Biochemist: A strand phenylalanine stands out at this site on a bacterial histone family DNA-binding protein, amid hydrophobic helix faces and arginines.

The target: MTKADIVEKASAAVDMPKRKGEVVVNMVLRCIIDALAEGERVDLRGFGSFRVSSRHDRTGRNPRTGQEIDIPAKKVPLFRAGKEFRRRVNDDM

The starting 90-residue minibinder: SEEKEVEKLEKELRKILKEEGPEKVINKAVEILFKKSDDPELMFKFLVAVFEAYADNPEEGLVEAMEGSAEEEGDPEDLKLAEKYKKKIQ

Predicted starting complex, target first:
């Protein structure tokens, strides 16, 4: 769906086999997702940055028991568009 | 074979991840995928795909993340962009 569209269009744009494109897309998405889960900032040159905003106290679930537990910080993903991305998405205004 | 080429690429990326860290892999991958693409819709779809891990509606999740960033930075241009994409996904 969305990932498949990325693989198809990106692979065609750089003359790369779809299967190689799929490896690259899967790896980069996994790396970003894992980094944000660790609370780390991710800079994508030309696109922008992902980061996690820490909030005081949040509730989570123990995956084994489903029991509600306290977590010391609530992590909310944030994204800020970079200059290059803004330039490309800027319309005719 | 193509299978061997795919396995070689995957092994190379995992080696970079282990030896140089995730940021190096991410920026190499973004460069590979987007260095020749001028398509902002493709860039937008890539960002939305990240939020498939975090939200039932990934497009709304991305817009909320942009709105949250705009609030923290206090930058009206960030908010304007978030509002543009909020209208796009409606």
């Amino acid at each position: 769906m969305t990932k498949a569209d990325i693989v198809e269009k990106a692979s065609a744009a750089v003359d790369m086999p779809k299967r190689k494109g799929e490896v690259v897309v899967n790896m980069v998405l996994r790396c970003i997702i894992d980094a944000l889960a660790e609370g780390e900032r991710v800079d994508l040159r030309g696109f922008g940055s992902f980061r996690v905003s820490s909030r005081h106290d949040r509730t989570g679930r123990n995956p084994r028991t489903g029991q509600e537990i306290d977590i010391p910080a609530k992590k909310v993903p944030l994204f800020r568009a970079g200059k290059e991305f803004r330039r490309r998405v800027n319309d005719d205004m | 074979s193509e299978e061997k080429e795919v396995e070689k690429l995957e092994k190379e990326l995992r080696k970079i991840l282990k030896e140089e860290g995730p940021e190096k892999v991410i920026n190499k991958a973004v460069e590979i995928l987007f260095k020749k693409s001028d398509d902002p819709e493709l860039m937008f779809k890539f960002l939305v795909a990240v939020f498939e891990a975090y939200a039932d509606n990934p497009e709304e999740g991305l817009v909320e993340a942009m709105e949250g960033s705009a609030e923290e930075e206090g930058d009206p241009e960030d908010l304007k962009l978030a509002e543009k994409y909020k209208k796009k996904i409606q």

Structural biologist: Every structure and binding outcome here is predicted, not measured.

Biochemist: Gain, loss or no change from the binder replacements E3→M/E10→K/D78→V? E3 pairs with target R19, E10 touches V23, and D78 pairs with R80 and R86.

Structural biologist: A large predicted loss, with no reliable pose. Removing acids probably suits this basic surface poorly.

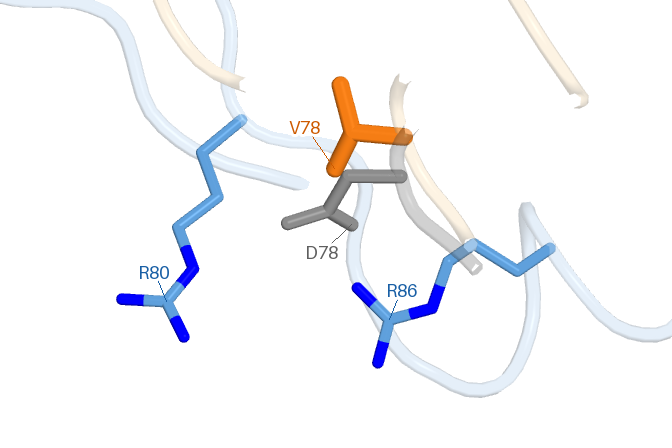
D78→V beside target R80 and R86, with the old side chain gray, the new orange and target residues blue. Each close-up shows one of several predicted models, with close polar atoms joined by dashes; only those that persist from model to model count as bonds in the text.

Biochemist: Is E2→Q/V6→E/L9→Y/I26→W predicted to bind better? The first three lie along target R19, K20 and V23; I26 contacts target V28, C31, I32, V42 and L44.

Structural biologist: No, predicted comparable, so the parent sequence stays. Tryptophan reaches target A35 and hydrogen-bonds to D43's backbone, but contacts lost elsewhere may offset that.

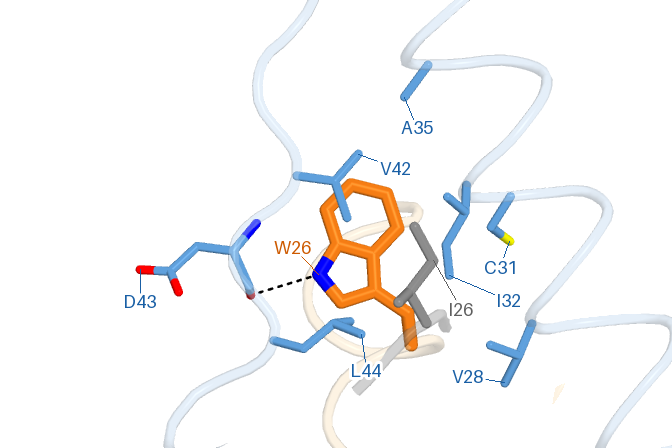
I26→W among target C31, I32, A35 and D43.

Biochemist: Imagine S37→N/F44→Y/A65→G. S37 makes a backbone hydrogen bond with target R88, F44 grazes F85, and A65 touches L78 and bonds to F79's backbone. How would affinity compare?

Structural biologist: Predicted higher, and this becomes the parent sequence. Asparagine meets target A13, tyrosine has no steady partner, and glycine keeps the backbone bond. Glycine may let its helix settle closer to the strand, though no replacement is isolated.

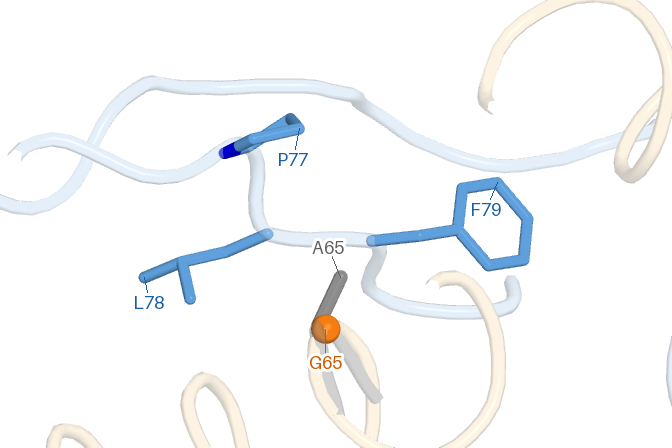
A65→G against target P77, L78 and F79.

Biochemist: Is E31→K/A55→K/E77→D/L81→Y tolerated? E31 pairs with target R45, A55 has no steady partner, and E77 and L81 touch target R86 and F85.

Structural biologist: No, predicted affinity falls sharply, and the placement is uncertain. Lysine near target R45 could turn attraction into repulsion.

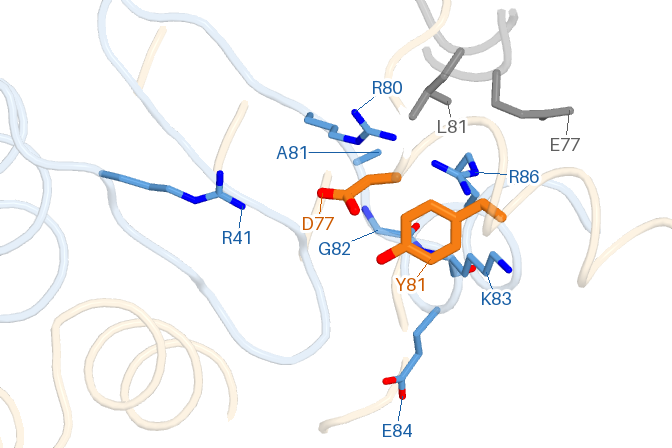
L81→Y/E77→D near target R80 and R86, with the variant overlaid on the earlier pose.

Biochemist: Quick check on L42→R/F46→L/A49→E/Y54→Q: gain, loss or wash? L42 touches target I6, K9 and A10; F46 and A49 share target L29, with F46 also reaching F47; Y54 meets target L36 and P77.

Structural biologist: A heavy predicted loss, without a dependable pose. Burying charges while stripping aromatic rings likely spoils the hydrophobic center.

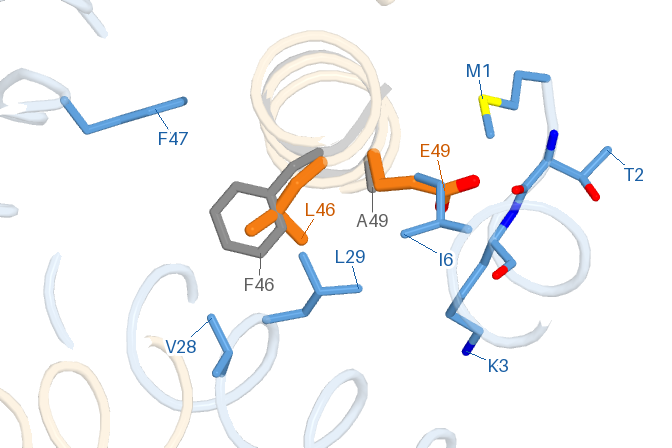
F46→L/A49→E near target I6, V28, L29 and F47.

Biochemist: L62 rests against target F79, that strand phenylalanine. Does L62→F strengthen binding?

Structural biologist: No, predicted binding weakens. The ring still meets target F79, while binder K45 loses its salt bridge to target D5. Extra bulk may shift the fit, but the local contact doesn't explain the loss.

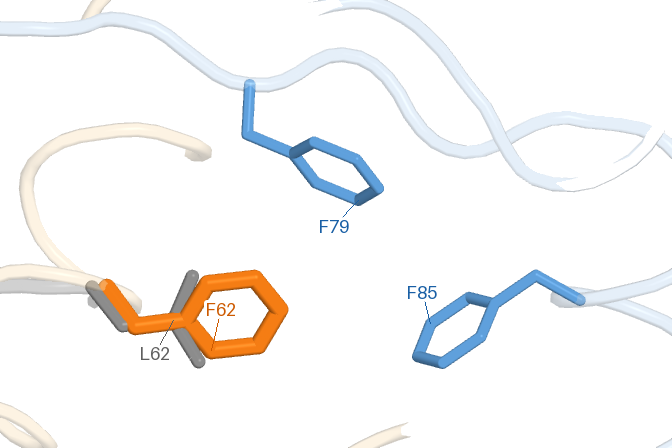
L62→F beside target F79 and F85.

Biochemist: Gain, loss or no change from L9→P/F34→M/E52→W? They contact target K20, F47 and T2 respectively, the last through a hydrogen bond.

Structural biologist: A large computed loss, leaving no trustworthy pose. Proline plausibly disrupts the binder's first helix, though either companion could contribute.

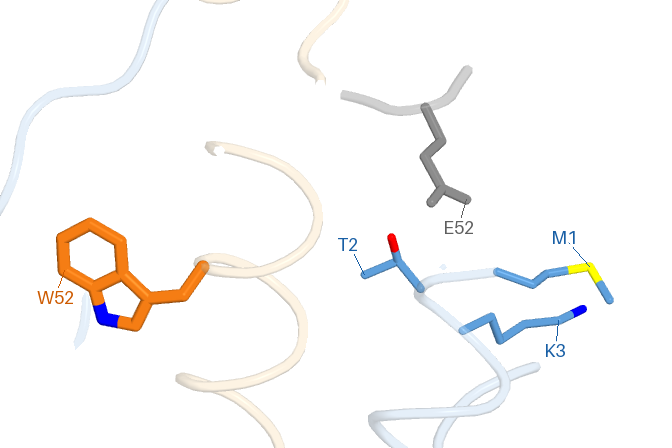
E52→W near target M1, T2 and K3, with the variant overlaid on the earlier pose.

Biochemist: D78 now pairs with target R86. Is the D78→N variant the better binder?

Structural biologist: Yes, predicted better, and it is carried forward. Asparagine lies against target R80 and hydrogen-bonds to the backbone of F79 and A81. An amide both donates and accepts hydrogen bonds, which probably suits this strand better than a carboxylate.

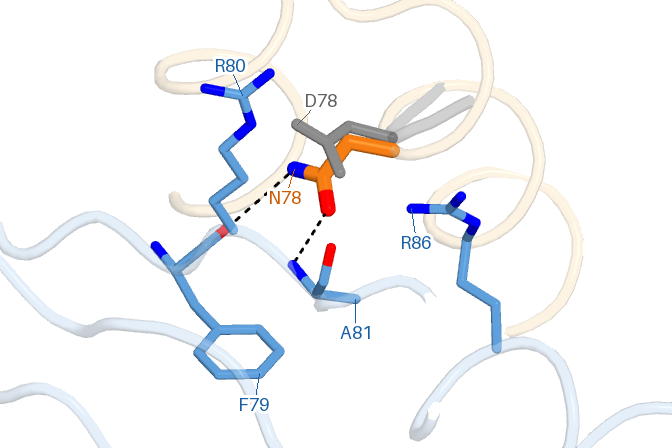
D78→N with target F79, R80, A81 and R86.

Biochemist: Suppose only E23→Q changes, where the glutamate skims target D43. How would affinity compare?

Structural biologist: Roughly unchanged in the prediction, so it isn't kept. Glutamine bonds to target D43's backbone, but binder N27 loses its bond to target R45, perhaps an even trade.

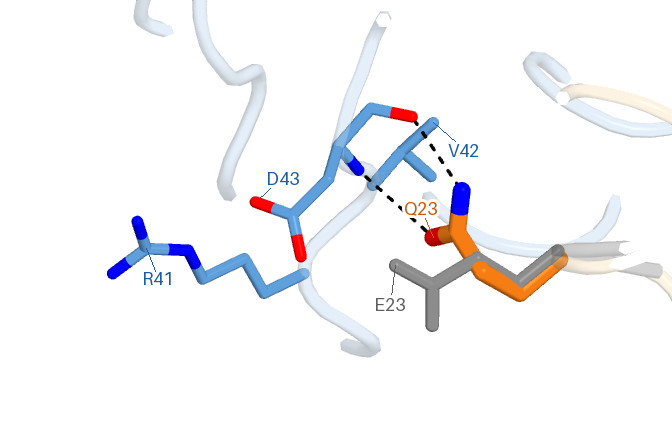
E23→Q beside target R41, V42 and D43.

Biochemist: Is L42→K/F51→M/E72→M/Y85→L tolerated? L42 contacts target I6, K9 and A10; F51 meets target F50, P77 and F79; E72 bonds to target R51 and S53; Y85 brushes target F85 and V89.

Structural biologist: No, predicted affinity drops steeply. Lysine pairs with target D15 instead, the methionines meet V76, P77 and L78, and leucine finds M93. These apparently cannot replace the hydrophobic fit and arginine pairing.

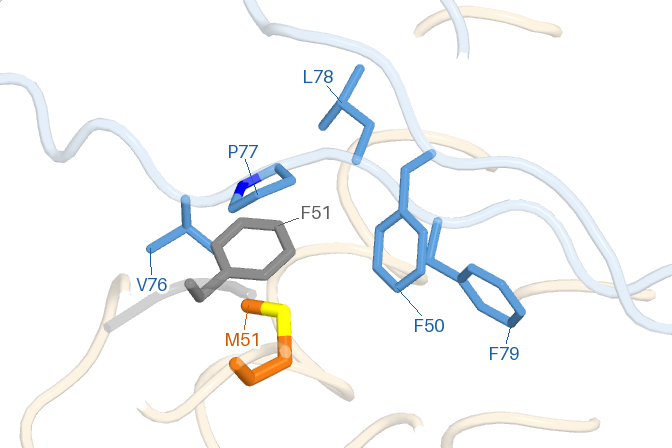
F51→M near target F50, V76, P77 and F79.

Biochemist: V50→I/F51→L/G65→L: gain, loss or wash? V50 touches target I32 and F50, F51 has the partners just mentioned, and G65 bonds to target F79's backbone.

Structural biologist: A major predicted loss, with no convincing pose. Leucine may crowd glycine's close approach, and losing the aromatic ring could hurt too.

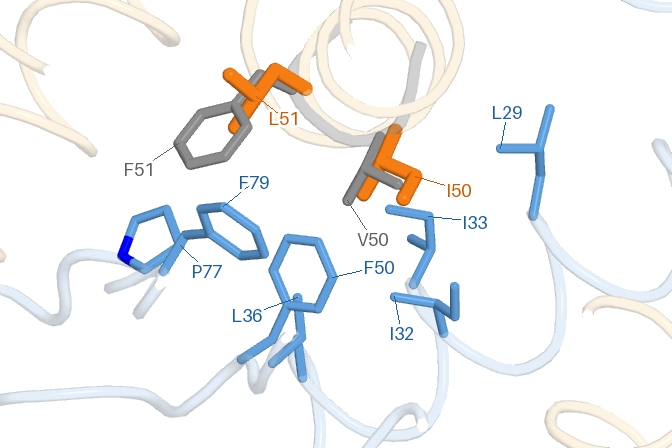
V50→I/F51→L among target I32, F50, P77 and F79.

Biochemist: Does V6→I/G65→I/Y85→F strengthen binding? V6 touches target R19, G65 makes that backbone bond, and Y85 grazes target F85 and V89.

Structural biologist: No, modelled binding weakens greatly. The outer two replacements add contact, but binder I65 presses on target P77, L78 and F79 without the backbone bond. Its branched side chain probably holds the backbones apart.

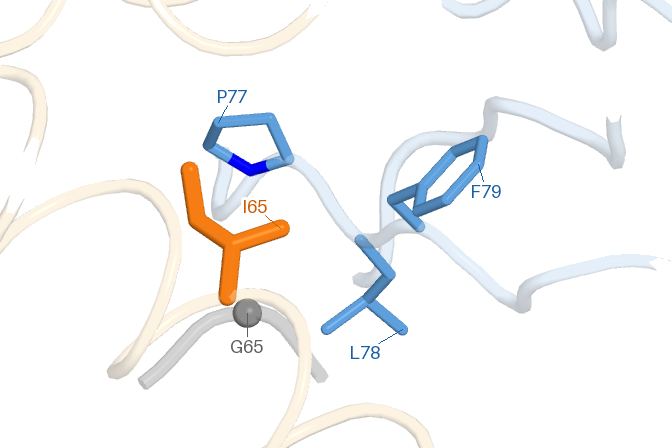
G65→I against target P77, L78 and F79.

Biochemist: Gain, loss or no change from I32→V/Y54→M/E73→Y? Binder I32 touches target M16 and V24; Y54 bonds to target I33's backbone; E73 pairs with target R51 and R80.

Structural biologist: A large predicted loss. Valine scarcely reaches the target, methionine still touches target L36 and P77 but lacks the hydrogen bond, and tyrosine meets both arginines without salt bridges. Each may cost something.

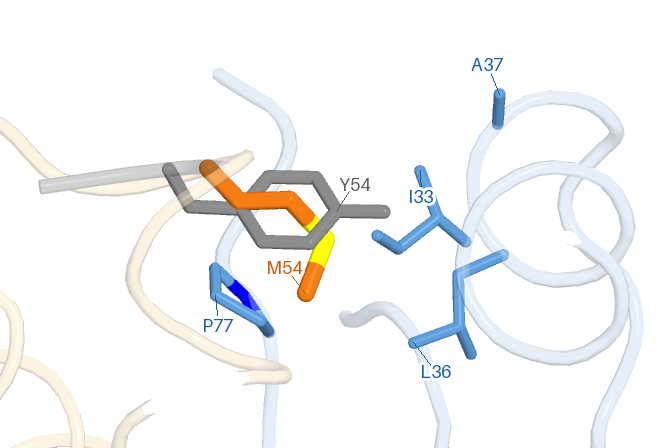
Y54→M near target I33, L36 and P77.

Biochemist: Is E2→Q/L9→K/I26→L/K84→Q the better binder? E2 skims target P17 and R19, L9 touches K20 and V23, I26 fills the patch around target C31, and K84 bonds to V89's backbone.

Structural biologist: No, predicted far worse, and too uncertain in pose for contacts to explain it. Lysine facing target K20 may be repelled.

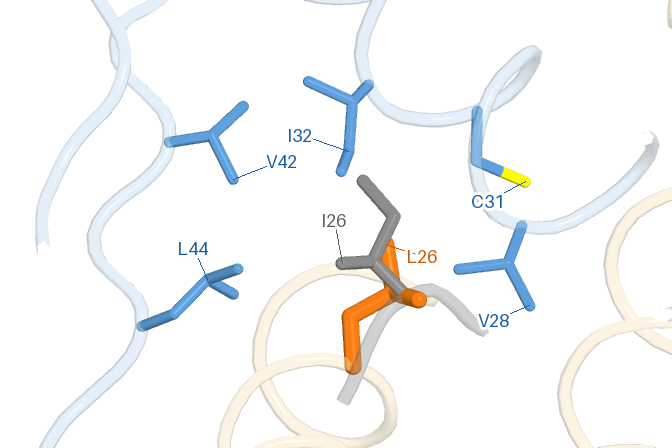
I26→L among target V28, C31, I32 and L44.

Biochemist: Picture E23→R/I26→R/V50→Y. E23 brushes target D43, I26 contacts target V28, C31, I32 and L44, and V50 meets target I32 and F50. How would affinity compare?

Structural biologist: Predicted much lower. Binder R23 pairs with target E40 and tyrosine adds L36, but binder R26 lies against target C31, I32 and V42. Charge in that hydrophobic patch is probably costly, and tyrosine may crowd the center.

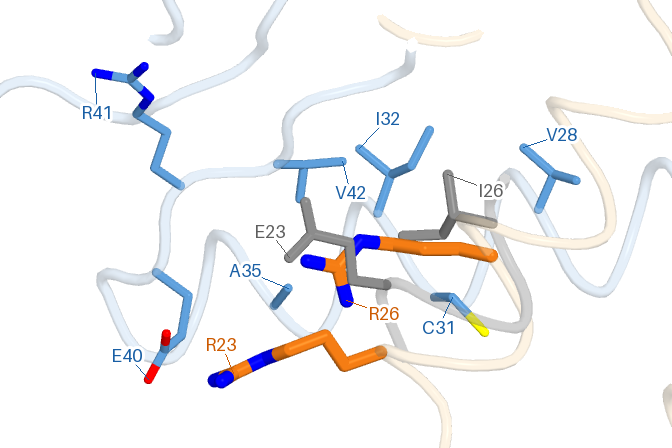
I26→R/E23→R near target C31, I32, E40 and V42.

Biochemist: Is P22→K/K45→F/L62→F/G68→I tolerated? P22 touches target C31, K45 pairs with target D5 close to K9, L62 meets F79, and G68 grazes L78.

Structural biologist: Yes, predicted affinity even improves, and all are kept. Lysine pairs with target E38, binder F45 covers target M1 and I6, and isoleucine rests on L78. Added packing and less repulsion from target K9 may help. Binder F62 still meets target F79; since it is unfavorable alone in an earlier parent sequence, its companions may be compensating.

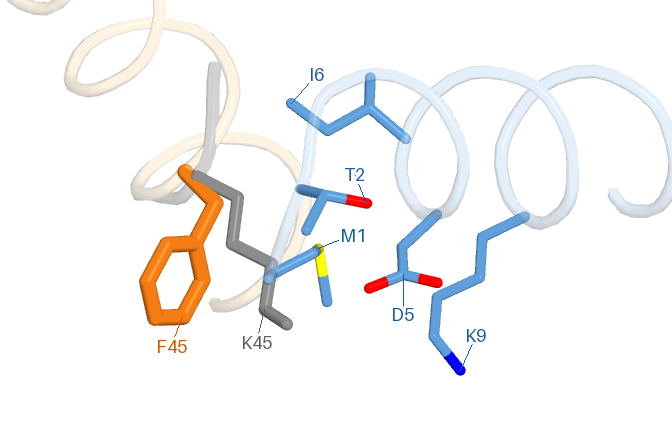
K45→F beside target M1, D5, I6 and K9.

Biochemist: Which design comes out best?

Structural biologist: That variant, predicted to be far better than the start. It carries P22→K/S37→N/F44→Y/K45→F/L62→F/A65→G/G68→I/D78→N.

Its sequence: SEEKEVEKLEKELRKILKEEGKEKVINKAVEILFKKNDDPELMYFFLVAVFEAYADNPEEGFVEGMEISAEEEGDPENLKLAEKYKKKIQ

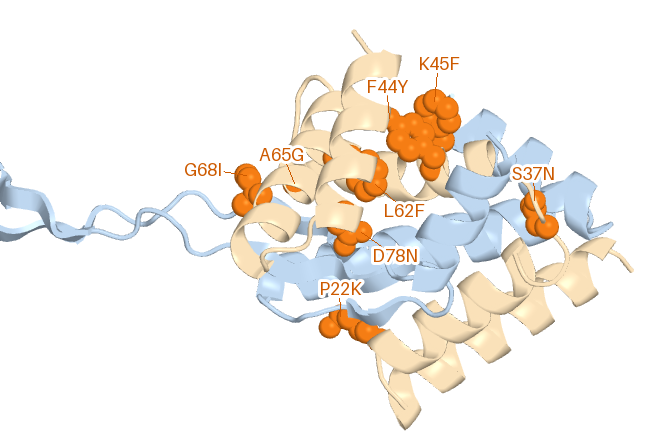
The final complex, with the target pale blue, the binder pale orange and side chains differing from the start as orange spheres.

Biochemist: What does this target want from a binder?

Structural biologist: The predictions favor a hydrophobic center built from binder I26, L42, F46, V50, F51 and Y54, perhaps extended by F45 and I68. Along the target's F79 strand, they favor glycine at binder position 65 and asparagine at 78, the only gain traced to a single replacement. At the rim they favor complementary charges: binder E72 and E73 facing target arginines, and binder K22 facing target E38.

They disfavor charges in the center, loss of its aromatic rings, bulk at binder position 65, proline within the first helix and lysines facing basic target residues. Those warnings come from combined replacements, so each remains an inference.